# Side-chain swaps in a nanobody against a VapC family toxin

The starting design is a 116-residue nanobody that sits against a site of helices and loops on its target, a type II toxin-antitoxin system VapC family toxin from the DPANN group. All structures and binding outcomes here are computed predictions, not laboratory measurements.

Target sequence: MGYLIDTSILIEIENNNHRIIEEIEKLRHSAETNLFISIFNFCEIYYGAINKNEKNKSKTVERLNEYDLLNTTQKTGKIFCELLCELKKAGKLIPYFDLFIAAIAVENNLTLITGDNHFRNISRLHQVILTI

Starting design: EVQLVESGGGLVQAGGSLRLFCAASGFPVSSYHMAWLRQAPGKRREWVALIFDDGVTLYADSVKDRFTISRDNAKNTVSLQMNSLKPEDTAIYFCARREGVWPSLWGQGTQVTVSS

Numbering runs sequentially along each chain and follows no antibody scheme. The binder's CDR1 reaches target Asn16, while CDR2 lies along the helix bearing His18, Ile21 and Glu22. CDR3 meets a hydrophobic patch that includes target Ile13, Leu35 and Tyr67. The framework also takes part, with its Arg44 and Arg45 against the target loop around Ser30. Each step is compared with the reference, meaning the best design so far.

## Step 1: V56S+W102R

Binder Val56 rests against target His18, and binder Trp102 against target Asn34, Leu35, Glu66 and Tyr67. With both swaps, predicted binding is comparable, and the reference stays. Ser56 hydrogen-bonds to His18, Arg102 to the Glu66 backbone, and binder Trp47 to the backbone of target Glu25. These polar contacts may offset the lost packing.

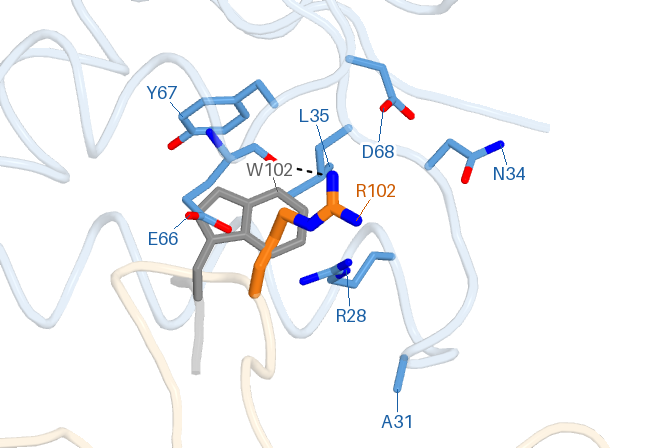
W102R is shown with the old side chain gray, the new one orange and target residues, including Leu35, Glu66 and Tyr67, blue. Only one of the repeated predictions is pictured each time, with dashes for its possible hydrogen bonds; only those that persist from model to model count as bonds in the text.

## Step 2: L50F

Leu50 in CDR2 only grazes target Ile21. The binder with L50F is predicted to underperform the reference. It cannot be placed reliably on the target, so contacts offer no explanation, though the larger ring may crowd its neighbors.

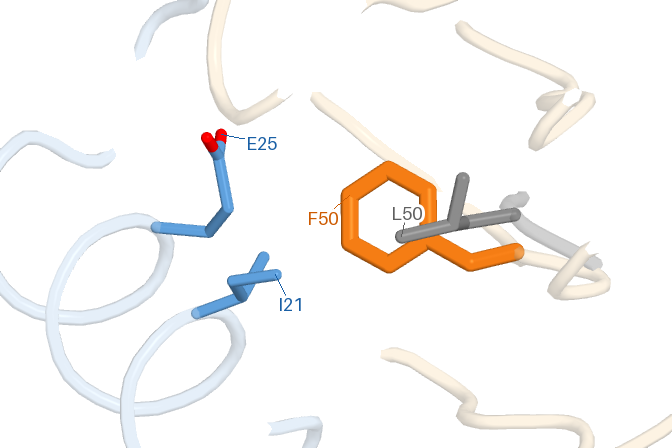
L50F is shown beside target Ile21 and Glu25.

## Step 3: R98L

Arg98 in CDR3 forms a salt bridge with target Glu25 but also lies near the positive charge of target Arg28. The R98L variant's computed affinity appears far lower than the reference's. No dependable pose emerges. Leucine's shorter, branched side chain may fit this space poorly.

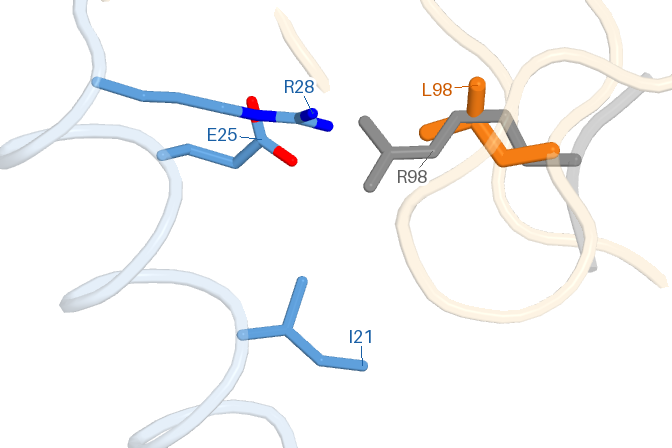
R98L is shown with target Ile21, Glu25 and Arg28.

## Step 4: L58I

Leu58 in CDR2 leans on target Glu22. The swap is predicted to enhance affinity, and the variant becomes the reference. Ile58 keeps that contact while the framework gains three: Arg44 meets target Glu32, Glu46 hydrogen-bonds to target His29, and Trp47 to the backbone of target Glu25. Isoleucine favors extended backbones and may steady the strand, helping the framework settle.

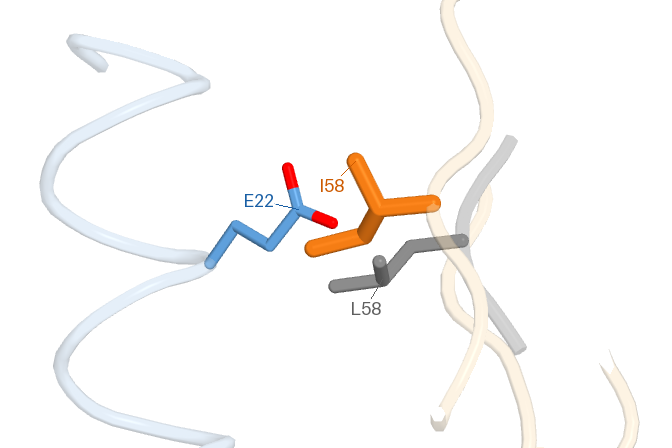
L58I is shown next to target Glu22.

## Step 5: G100F

Gly100 in CDR3 makes marginal contact with target Ile13. If it becomes phenylalanine, binding is expected to be poorer. Phe100 lies against target Ile13 and Glu14, but binder Val101 loses its contact with target Ile21. The ring probably shifts the loop away from more useful packing.

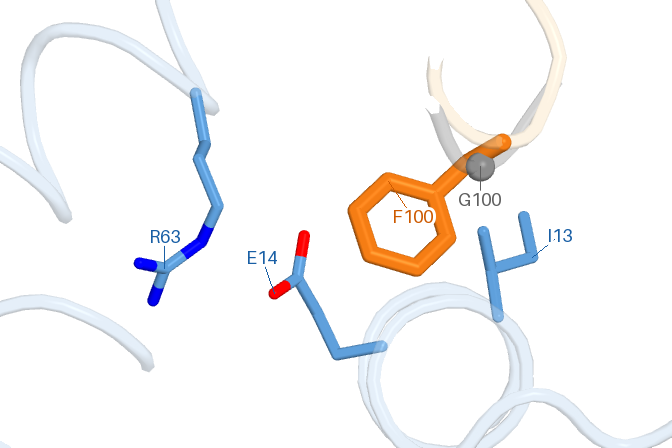
G100F is shown with target Ile13, Glu14 and Arg63.

## Step 6: V101T

Binder Val101 nestles among target Ile13, Ile21 and Ile24, and its backbone hydrogen-bonds to target Arg28. In the prediction, the binder with V101T falls short of the reference. Thr101 retains only the Ile13 contact and the backbone bond, and binder Glu99 now approaches the like-charged target Glu66. A hydroxyl in place of a methyl likely suits this nonpolar patch poorly.

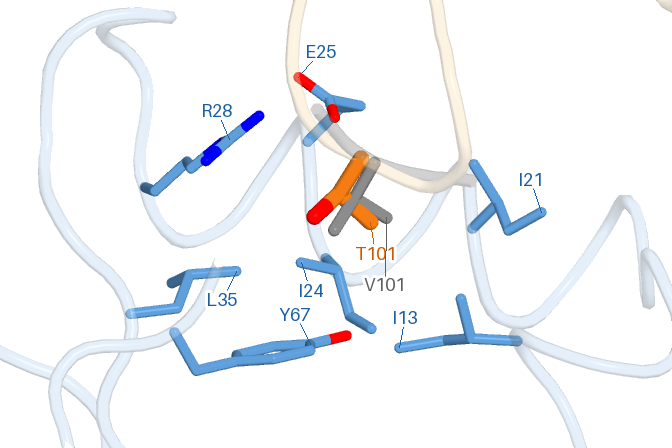
V101T is shown among target residues including Ile13, Ile21, Ile24 and Arg28.

## Step 7: F52Y

Phe52 in CDR2 presses against target His18 and Ile21. Modelled affinity seems much lower with tyrosine than in the reference. The variant's placement is uncertain, but one plausible cause is that the site has no room for the added hydroxyl.

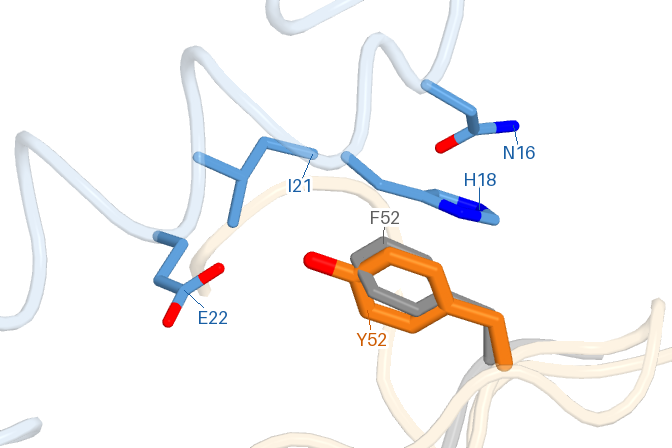
F52Y is shown with target Asn16, His18, Ile21 and Glu22.

## Step 8: I58P

Binder Ile58 contacts target Glu22. Proline here is predicted to be strongly affinity-reducing. Pro58 still meets Glu22, and binder Asp54 and Arg98 gain packing against target His18 and Glu25, respectively. However, binder Val56 leaves His18, and binder Asp61 loses its salt bridge with target Lys26. Proline, rigid and lacking a backbone NH, may distort the strand on both sides.

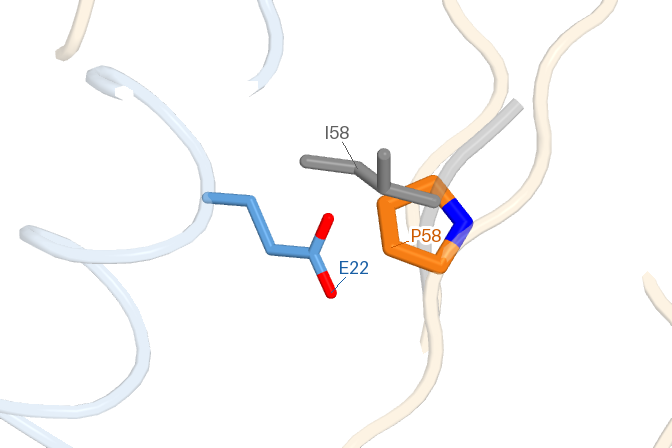
I58P is shown beside target Glu22.

## Step 9: F52T+V56P

Binder Phe52 and Val56 both touch target His18, and Phe52 also reaches target Ile21. If both swaps are made, predicted binding is far poorer. The complex has no trustworthy arrangement. Loss of the ring, a constrained CDR2 backbone or both could be responsible.

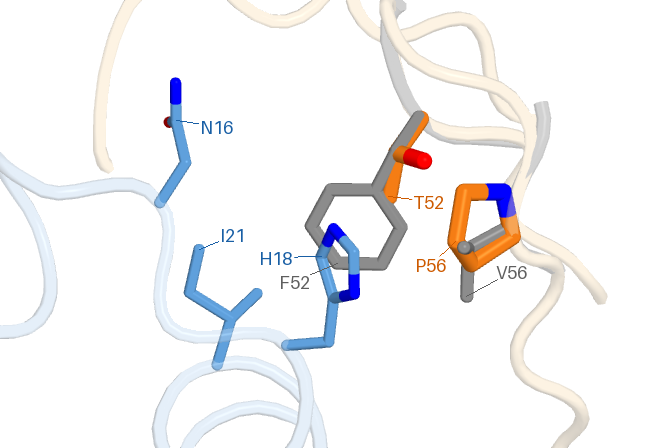
F52T+V56P is laid onto the earlier design's pose, with target Asn16, His18 and Ile21.

## Step 10: D53E+R98F

Binder Asp53 has no consistent target contact, while binder Arg98 pairs with target Glu25 close to target Arg28. The binder with both swaps is predicted to outbind the reference and replaces it.

Glu53 brushes target Asn16, and Phe98 lightly touches target Glu25, Arg28 and Ala31. Binder His33 adds packing against Asn16, and binder Arg44 trades its contact with target Glu32 for a hydrogen bond to Thr33. Phenylalanine may relieve repulsion from Arg28 while filling the space better than leucine, but neither swap is tested alone, so the gain belongs to the pair.

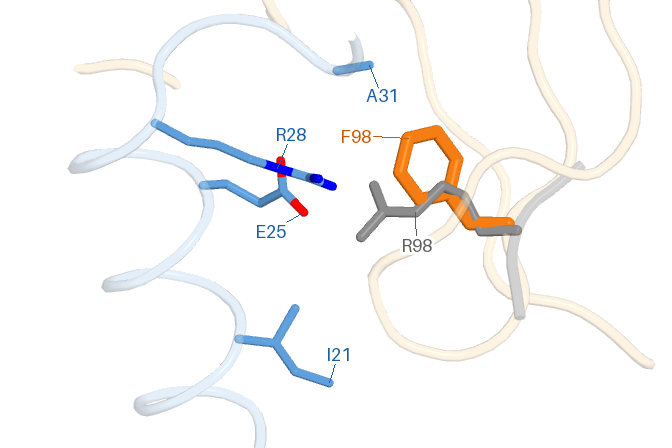
R98F is shown with target Ile21, Glu25, Arg28 and Ala31.

## Step 11: D54G+F98L

Binder Asp54 hydrogen-bonds to target His18, and binder Phe98 skims target Glu25, Arg28 and Ala31. Against the reference, this variant's computed affinity looks far lower. No reliable pose is found, as with Leu98 in step 3. Leucine may again fit badly, although glycine also removes a partner for His18 and could loosen CDR2.

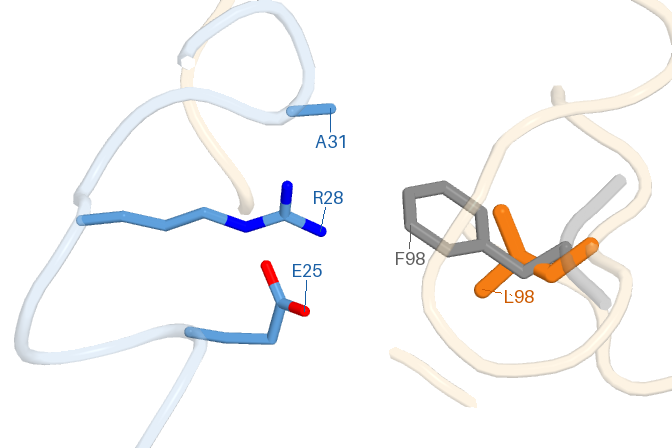
F98L is shown near target Glu25, Arg28 and Ala31.

## Step 12: D54S

Binder Asp54, with its hydrogen bond to target His18, now changes alone. The prediction classes the swap as affinity-reducing. Ser54 scarcely reaches His18. Binder Trp47 gains contact with target Lys26, but binder Asp61 loses its salt bridge to that lysine, and binder Arg45 its backbone bond with target Ala31. Serine, shorter and uncharged, is probably a weaker partner for the histidine.

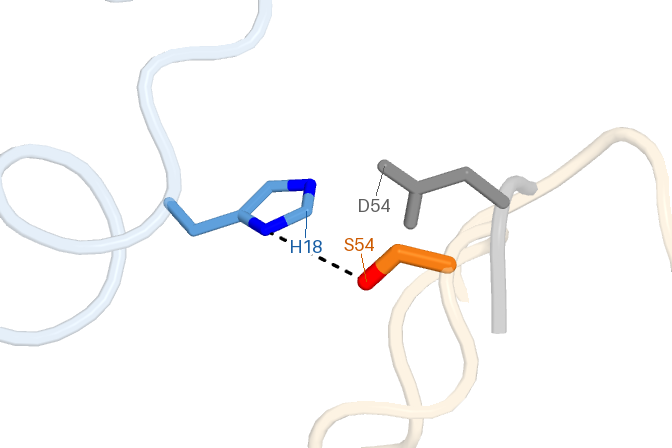
D54S is shown next to target His18.

## Step 13: F52Q

The ring of binder Phe52 covers target His18 and Ile21. If glutamine replaces it, binding is expected to be much poorer. This variant also lacks a well-defined pose. Together with the tyrosine and threonine results, this suggests that the site prefers a wholly nonpolar ring.

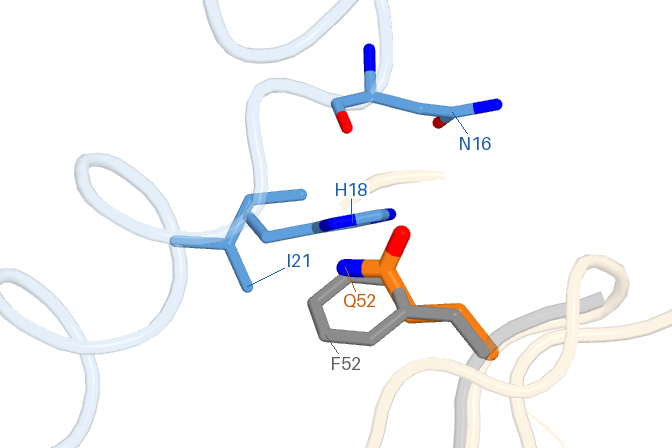
F52Q is laid onto the earlier design's pose, with target Asn16, His18 and Ile21.

## Step 14: V101I

Binder Val101 sits against target Ile13, Ile21 and Ile24, with a backbone bond to target Arg28. The binder with V101I is modelled to outbind the reference and is carried forward. Ile101 keeps the backbone bond and its packing against Ile13 and Ile21, though not Ile24. No new contact explains the gain, but the extra carbon may fill the hydrophobic patch more snugly.

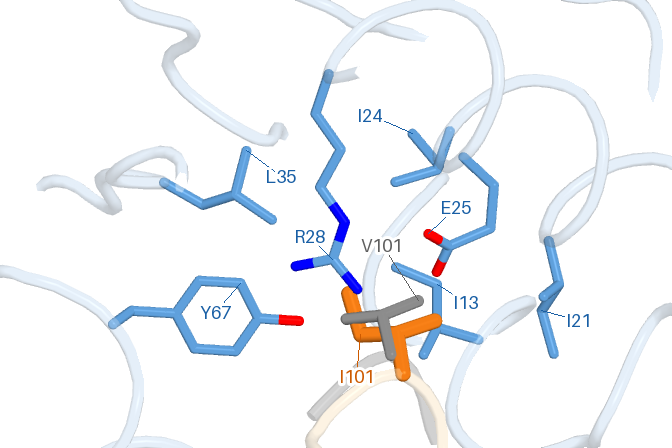
V101I is shown among target residues including Ile13, Ile21, Ile24 and Arg28.

## Step 15: H33L

His33 in CDR1 rests on target Asn16 and hydrogen-bonds to it. The H33L variant's predicted affinity appears lower than the reference's, so the swap is dropped. Leu33 makes no lasting target contact, presumably because a hydrocarbon side chain cannot hydrogen-bond to the asparagine.

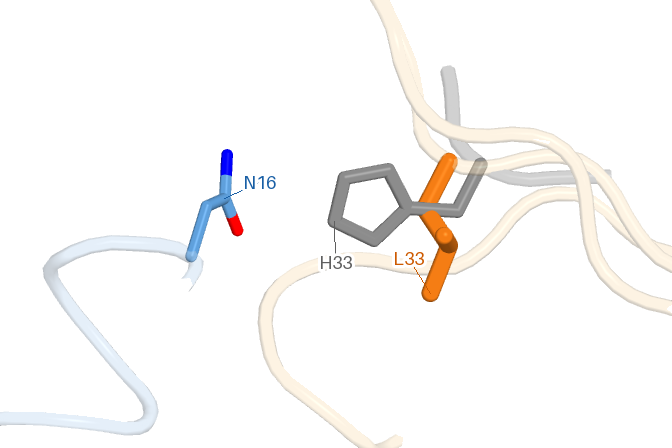
H33L is shown beside target Asn16.

## Final design: D53E+L58I+R98F+V101I

The best design is the one from step 14. It is predicted to bind far better than the starting design, and its interface is modelled with confidence.

Final sequence: EVQLVESGGGLVQAGGSLRLFCAASGFPVSSYHMAWLRQAPGKRREWVALIFEDGVTIYADSVKDRFTISRDNAKNTVSLQMNSLKPEDTAIYFCARFEGIWPSLWGQGTQVTVSS

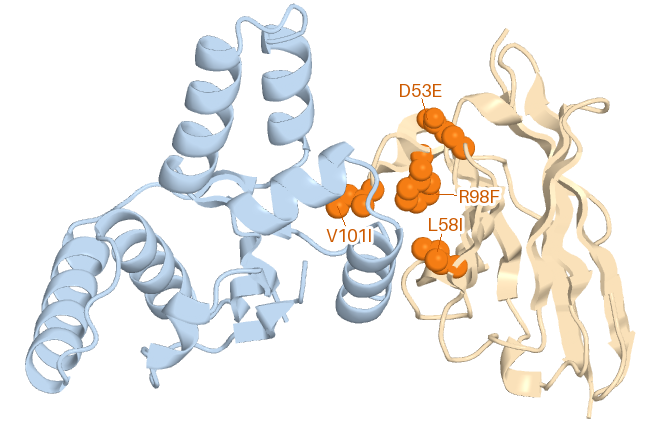
The whole final complex is shown with the target pale blue, the binder pale orange and side chains that differ from the start as orange spheres.

## What the predictions favor

The predictions favor closely fitting nonpolar side chains against target Ile13 and Ile21: phenylalanine at binder position 52, and isoleucine over valine or threonine at 101. Beside these, they favor hydrogen-bonding partners, namely binder His33 for target Asn16 and binder Asp54 for target His18. Isoleucine suits binder position 58, and Glu53 with Phe98 is preferred as a pair despite the loss of a salt bridge.

The modelled interface also draws on the framework, where Arg44, Arg45, Trp47 and Asp61 engage the target from Glu25 to Thr33, although no swap tests them. Binder positions 56 and 102 appear more permissive, accepting serine and arginine together.

The predictions disfavor polar groups at binder positions 52 and 101, phenylalanine at 50 or 100, leucine at 33 or 98, a shortened side chain at 54 and proline at 58.